# Editing a minibinder against a Rhodococcus DUF7352 protein

The target is a DUF7352 domain-containing protein from Rhodococcus, or possibly one domain of it.

Target sequence: MTIRTRVHRTEIPITDETVQTLRGYRRAIAVAPSRRAPTECLEVWYECADIDEDMTVRFHVHGTGHPFTHDRINAPHVGTVFTHDSQLVWHVYAEYPVSEALQ

Starting binder: HSPEEFKRIVDETKEKTLKAVAENGDAEENIQLLKDKSKEMKKLAELYMAHLKGDDTQIVLDLFILLIMVFQDTIKEVKAAA

Here is the predicted structure of the unmutated complex.
């Protein structure tokens, strides 16, 4: 059988890490500056399954040239976005669902 | 902690749980069993994903999602038959 999916959208602030609880989360597929607040937030689109189960996702927003302080091998790259008239560049990663009990 | 090992556990858990539901006529017990097994398998999936990398982690997540789709469809069938 195949996973029945759809695309949902969430908004995250431009900060190093943001944890969100997303119903049926499967994977993040796109990111862009927020249409509402393009200098403070990003919009993230993700595939989700039609199931009644919440997934905890950690998003990482990383500036160009900044060293990574943790292993990114398990945090797939979602996209690279430009803000402030292309003067700032952000690389976005979405860590696979983590246990809510460990948050 | 391999995706192949997790698949075997999912397949076995699905088979045993659905057999138990089919053999039991008590709807409330069956719904609770399906919910309890869903929670158990979520914790196991999270454990495997924490020890895996890249595409293997996605495989584990997809296997878990498929299992939960089956269990939640089964809960709906049990409720409709009650």
């Amino acid at each position: 059988m195949t996973i029945r999916t759809r695309v949902h959208r969430t908004e995250i602030p431009i900060t190093d890490e943001t944890v969100q609880t997303l119903r049926g989360y499967r994977r993040a597929i796109a990111v862009a500056p927020s249409r509402r607040a393009p200098t403070e937030c990003l919009e993230v689109w993700y595939e989700c399954a039609d199931i009644d189960e919440d997934m905890t996702v950690r998003f990482h927003v990383h500036g160009t040239g900044h060293p990574f302080t943790h292993d990114r091998i398990n945090a797939p790259h979602v996209g690279t976005v430009f803000t402030h008239d292309s003067q700032l560049v952000w690389h976005v990663y979405a860590e696979y669902p983590v246990s809510e009990a460990l948050q | 902690h391999s995706p192949e090992e997790f698949k075997r556990i999912v397949d076995e858990t699905k088979e045993k749980t659905l057999k138990a539901v089919a053999e039991n006529g008590d709807a409330e017990e069956n719904i609770q069993l399906l919910k309890d097994k869903s929670k158990e398998m979520k914790k196991l999936a999270e454990l495997y994903m924490a020890h895996l990398k890249g595409d293997d982690t996605q495989i584990v997540l997809d296997l878990f999602i498929l299992l939960i789709m089956v269990f939640q469809d089964t809960i709906k069938e049990v409720k409709a038959a009650a």

Every structure and outcome here is a computer prediction, with no lab measurement behind it.

## E46R/Q58M

Problem: What do a charge reversal in the binder's helix 2 and a methionine in helix 3 do?

Solution: E46R/Q58M leaves predicted binding about level, so the start remains the running best. Arg46 only grazes the target's Ser99, where Glu46 packed. Met58 gives up Gln58's hydrogen bonds to the target's Tyr96 and Arg26 backbone but packs against both and Arg27, which may compensate.

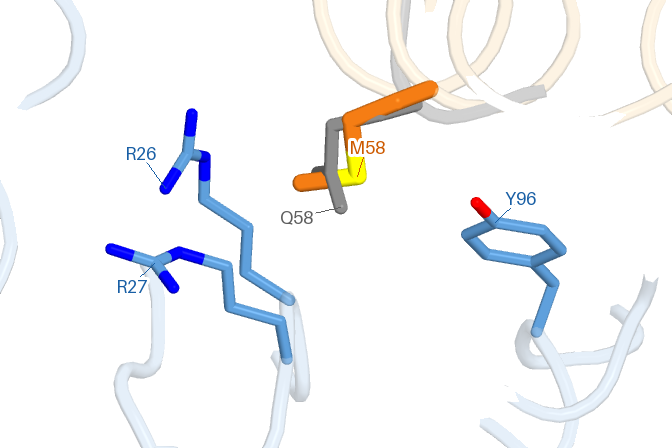
Q58M beside Arg26, Arg27 and Tyr96, with the old side chain gray, the new one orange and target residues blue. These views use one predicted model apiece and draw its polar contacts as dashes; the text goes by what most predictions agree on, which may be fewer bonds.

## L61R/I65L

Problem: Can helix 3 take an arginine and a leucine one turn apart?

Solution: L61R/I65L underperforms badly in silico, with no reliable placement on the target. Leu61 and Ile65 had flanked the target's Arg26, the first also touching Met55 and Pro97, the second Ile3 and Ile51. A positive charge probably suits this greasy patch beside an arginine poorly, though Leu65 may contribute.

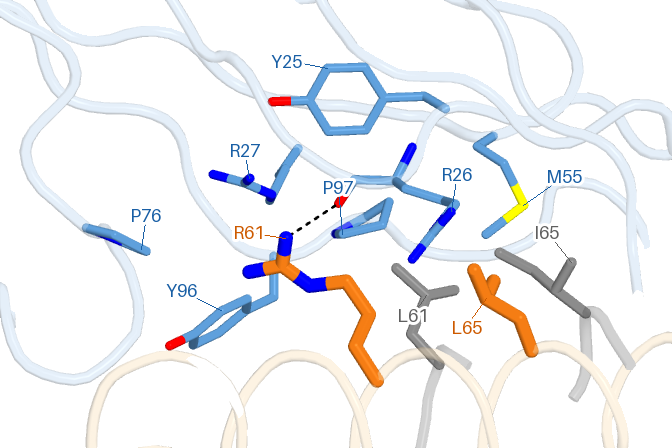
L61R/I65L near the target's Arg26, Met55 and Pro97.

## Q58R/L66V

Problem: How does helix 3 fare with arginine at 58 and valine at 66?

Solution: Q58R/L66V is predicted to weaken binding sharply, and no dependable complex emerges. Arg58 would bring positive charge to the target's Arg26 and Arg27, while the shorter Val66 may not reach Met1, Thr2 and Ile3 as leucine did.

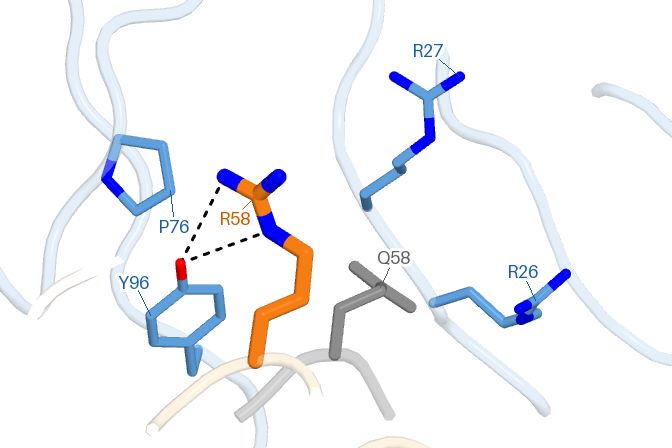
Q58R near the target's Arg26, Arg27 and Tyr96.

## D62Q/I68Y

Problem: What follows from neutralizing binder position 62 and enlarging 68?

Solution: D62Q/I68Y is expected to hurt greatly, leaving the binding mode uncertain. Glutamine cannot reproduce Asp62's salt bridge to the target's Arg26, and tyrosine may crowd the target's Ile51, where Ile68 rested.

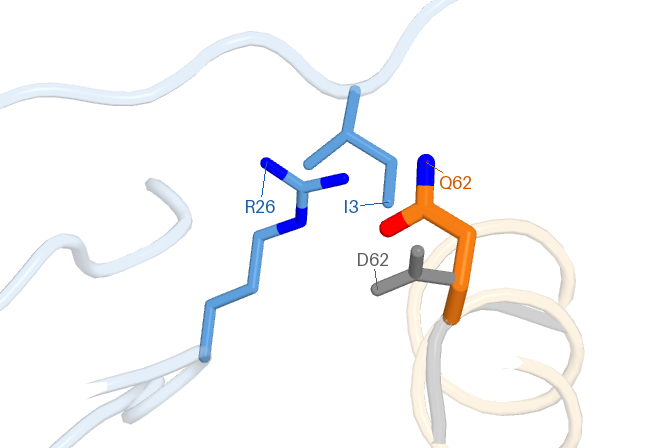
D62Q overlaid on the earlier pose, beside the target's Ile3 and Arg26.

## E46I/L61F/D62H/F64L

Problem: What happens when one edit in helix 2 joins three in helix 3?

Solution: Predicted binding falls steeply with E46I/L61F/D62H/F64L, which finds no convincing fit. His62 removes the charge paired with the target's Arg26. The other edits reshape side chains that touched its Ser99, Pro97, Met55 and Glu53, so no single cause can be picked.

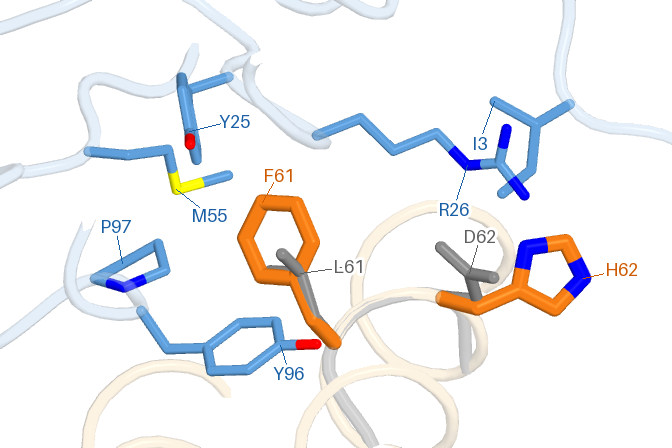
L61F/D62H overlaid on the earlier pose, near the target's Ile3, Arg26, Met55 and Pro97.

## K42Y/E46Q/M49S/L52M

Problem: How much change can helix 2 and the following loop absorb?

Solution: K42Y/E46Q/M49S/L52M is predicted to diminish binding severely, and its position cannot be trusted. Lys42 had formed a salt bridge with the target's Glu53 and a hydrogen bond to the Asp54 backbone. Losing that charge is a plausible cause, though the other edits alter residues beside the target's Ser99, Pro97 and Asn74.

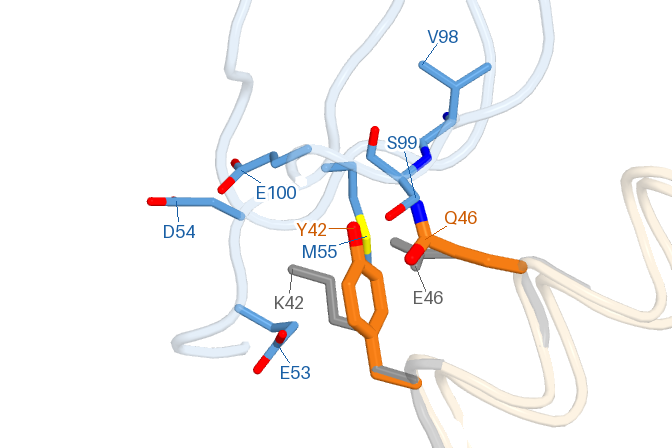
K42Y/E46Q overlaid on the earlier pose, near the target's Glu53, Asp54 and Ser99.

## S38T/M69Q

Problem: What do threonine in helix 2 and glutamine in helix 3 bring?

Solution: S38T/M69Q outperforms the start in silico and becomes the running best. Thr38 packs against the target's Glu53, where serine made no lasting contact. Met69 had leaned on the target's Ile3, Arg4 and Ile51; Gln69 still touches Arg4 and hydrogen-bonds to the backbone of Thr2 and Arg4. An amide seems well matched to this exposed backbone, though either edit could supply the gain.

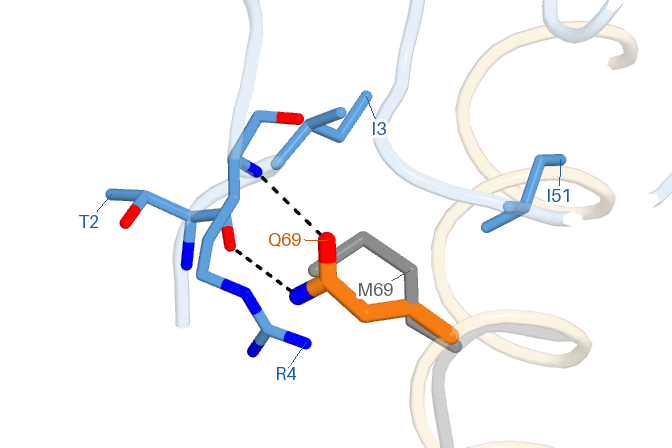
M69Q with the target's Thr2, Ile3, Arg4 and Ile51.

## D62E/Q69Y

Problem: Does helix 3 accept a longer acid and an aromatic ring?

Solution: D62E/Q69Y is expected to hurt considerably. Glu62 keeps the salt bridge to the target's Arg26 but leaves Ile3. Tyr69 trades glutamine's backbone hydrogen bonds for packing on the target's Ile3 and Ile51, apparently a poor exchange. Farther away, binder Lys42 loses its hydrogen bond to the target's Asp54.

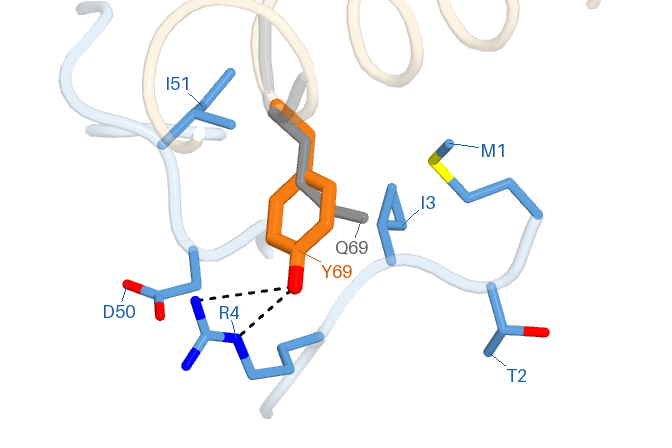
Q69Y among the target's Thr2, Ile3, Arg4 and Ile51.

## G25P/T57P

Problem: What do prolines do in a binder loop and early in helix 3?

Solution: G25P/T57P is predicted to boost binding, making it the new running best. Pro25 has no stable target contact. Pro57 stays against the target's Tyr96 but drops threonine's hydrogen bond to Asn74, and binder Leu52 loses its bond to Asn74 too. The contacts hardly explain the gain; proline may help by stiffening the backbone.

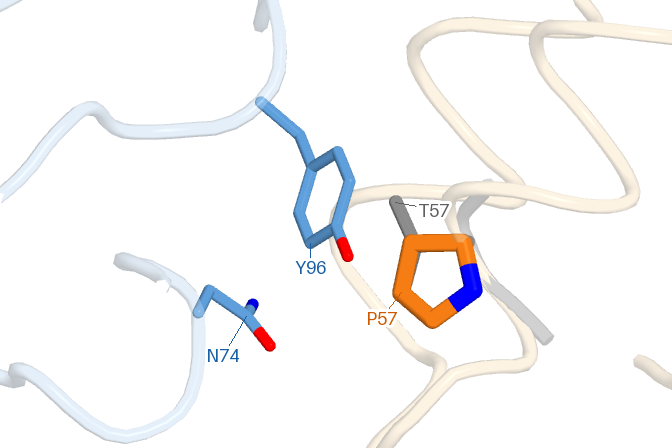
T57P beside the target's Asn74 and Tyr96.

## K42Q/L52A/Q58N/D62E

Problem: Are fairly conservative swaps across both helices and their connecting loop tolerated?

Solution: K42Q/L52A/Q58N/D62E falls far behind in silico, without a credible docked arrangement. Gln42 lacks the charge for the target's Glu53, while Asn58 shortens and Glu62 lengthens the two polar partners of its Arg26. Leu52 had only brushed the target's Asn74, so Ala52 seems a less likely cause.

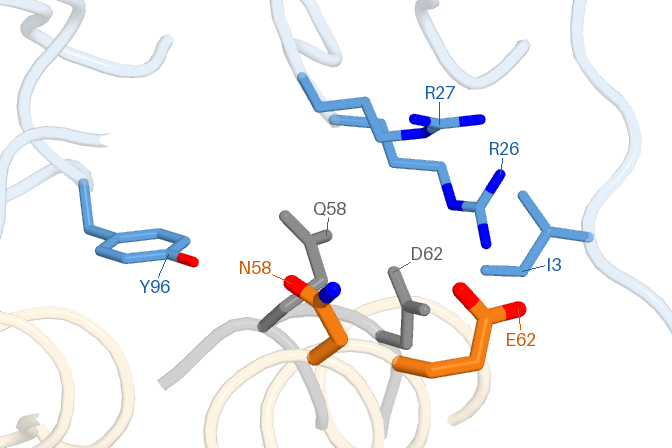
Q58N/D62E overlaid on the earlier pose, near the target's Ile3, Arg26, Arg27 and Tyr96.

## A50S/D62P

Problem: What about serine in helix 2 and proline within helix 3?

Solution: A50S/D62P is predicted to weaken binding drastically, with the pose unresolved. Ala50 had scarcely met the target's Asn74 and Val98. Pro62 is the likelier problem, since it removes the salt bridge to the target's Arg26 and may distort the helix.

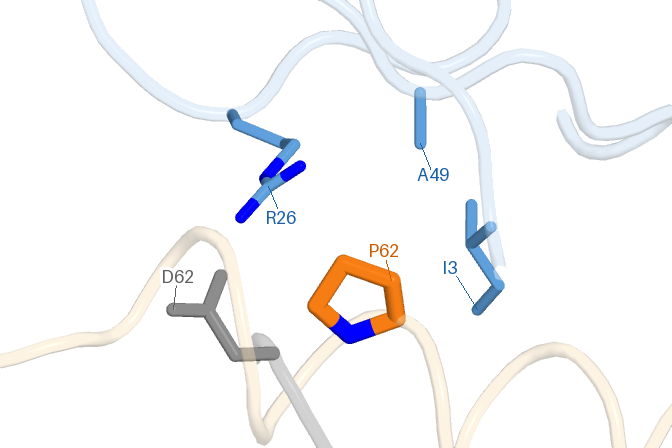
D62P near the target's Ile3, Arg26 and Ala49.

## K37T/V78I

Problem: Do threonine in helix 2 and isoleucine near the binder's C-terminus matter?

Solution: K37T/V78I makes little difference in silico and is not kept. Neither position holds a steady target contact before or after.

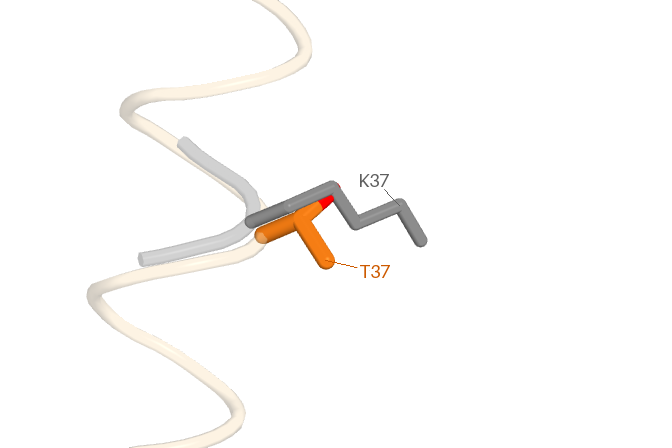
K37T, with no target residue close enough to draw.

## K42H/I65F

Problem: Can rings replace the binder's Lys42 and Ile65?

Solution: K42H/I65F is expected to hurt a great deal, and yields no trustworthy complex. Histidine is shorter than lysine and mostly neutral, a poor partner for the target's Glu53. Phenylalanine may overfill the space among the target's Ile3, Arg26 and Ile51.

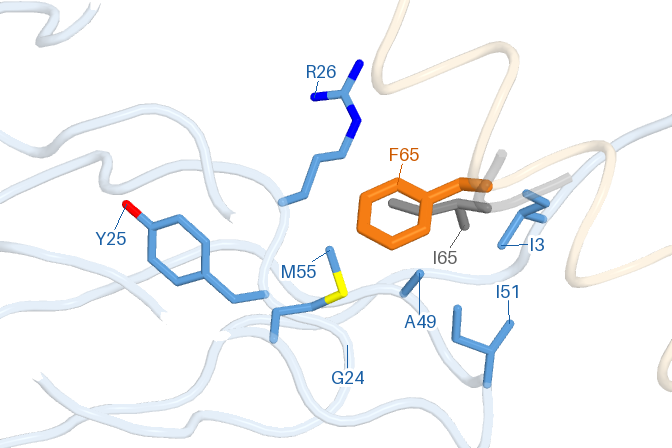
I65F among the target's Ile3, Arg26 and Ile51.

## I68F/Q69S

Problem: What if helix 3 grows at 68 and shrinks at 69?

Solution: I68F/Q69S is predicted to diminish binding markedly. Phe68 extends from the target's Ile51 to Asp52 and Glu53, but Ser69 merely touches Ile3, without glutamine's backbone hydrogen bonds. Binder Asp62 and Ile65 both lose contact with the target's Ile3, suggesting that the helix shifts.

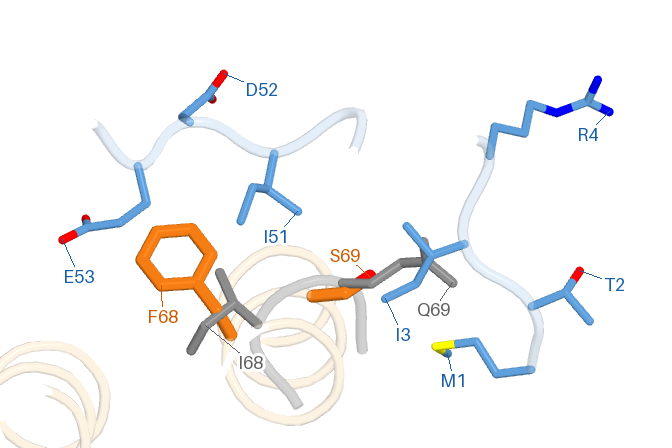
I68F/Q69S near the target's Ile3, Arg4, Ile51, Asp52 and Glu53.

## Q58I/Q69Y

Problem: How do isoleucine and tyrosine compare with two helix 3 glutamines?

Solution: Q58I/Q69Y underperforms by a wide margin in silico. Ile58 packs on the target's Arg26, Arg27 and Tyr96, and Tyr69 on its Met1, Ile3 and Ile51, but both forfeit hydrogen bonds to target backbone. Binder Asp73 also loses its salt bridge to the target's Arg4. Since Met58 was tolerated without those bonds, Tyr69 or isoleucine's branched shape seems more suspect.

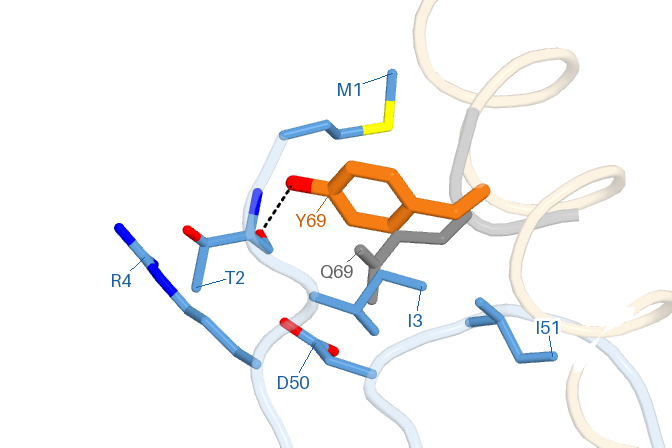
Q69Y near the target's Met1, Ile3, Arg4 and Ile51.

## H1M/D26N/I68A/V70T

Problem: What do two loop edits do alongside alanine and threonine in helix 3?

Solution: H1M/D26N/I68A/V70T is predicted to strengthen binding and takes over as the running best. Binder Met1, Asn26 and Thr70 make no persistent target contact, though Val70 had grazed the target's Met1. Ala68 still touches the target's Ile51, and binder Leu52 regains its backbone hydrogen bond to Asn74. Less bulk at 68 may let the helix settle, but no edit is isolated.

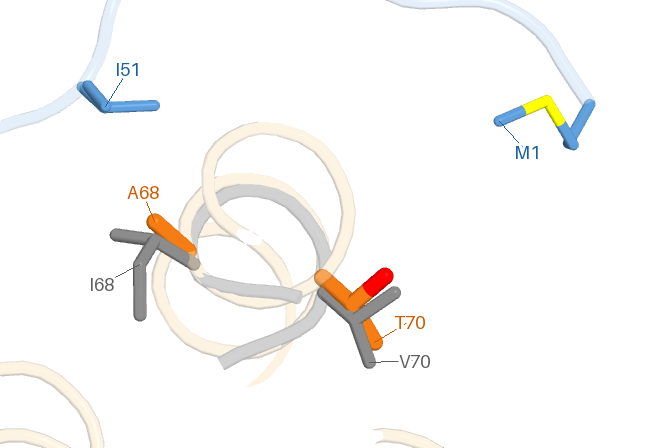
I68A/V70T near the target's Met1 and Ile51.

## A68I/Q69M/T70V/F71L

Problem: What happens when binder positions 68 to 70 revert and 71 becomes leucine?

Solution: A68I/Q69M/T70V/F71L underperforms in silico and is dropped. Ile68 touches the target's Ile51 as alanine did, while Met69 swaps backbone hydrogen bonds for packing on Ile3 and Ile51, a possible reason for the decline. Positions 70 and 71 stay off the interface, and binder Thr38 and Lys39 lose the target's Glu53.

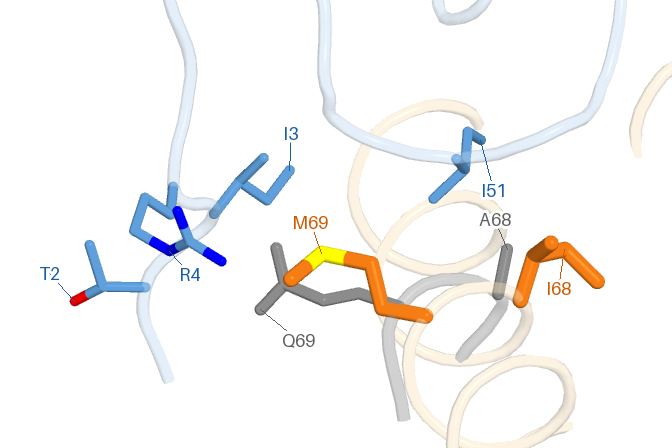
A68I/Q69M with the target's Thr2, Ile3, Arg4 and Ile51.

## The overall best

The best design combines S38T/M69Q, G25P/T57P and H1M/D26N/I68A/V70T. It far outperforms the start in silico, with a confidently modelled interface.

Final binder: MSPEEFKRIVDETKEKTLKAVAENPNAEENIQLLKDKTKEMKKLAELYMAHLKGDDPQIVLDLFILLAQTFQDTIKEVKAAA

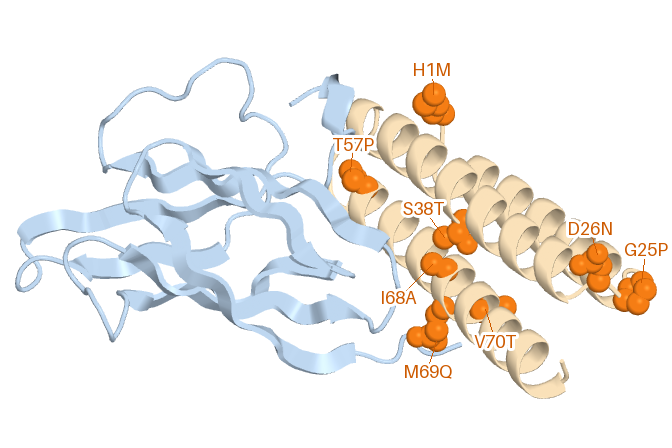
The final complex, with the target pale blue, the binder pale orange and changed side chains as orange spheres.

## What this target wants

The predictions favor a hydrophobic strip on binder helix 3, with Leu61, Phe64, Ile65 and Leu66 covering the target's Pro97, Met55, Ile51 and Ile3. Complementary charges surround it: binder Lys39 and Lys42 meet the target's Glu53, Asp62 meets Arg26, and Asp73 meets Arg4.

Glutamine is favored at binder position 69 for hydrogen bonding to target backbone, while 58 appears to accept glutamine or methionine. Thr38, Pro57 and a small residue at 68 each belong to an improved variant.

The predictions argue against replacing the binder's Lys42 or Asp62, placing arginine at 58 or 61, and putting aromatic rings at 61, 65, 68 or 69. Because every variant combines edits, these single-position preferences remain inferences.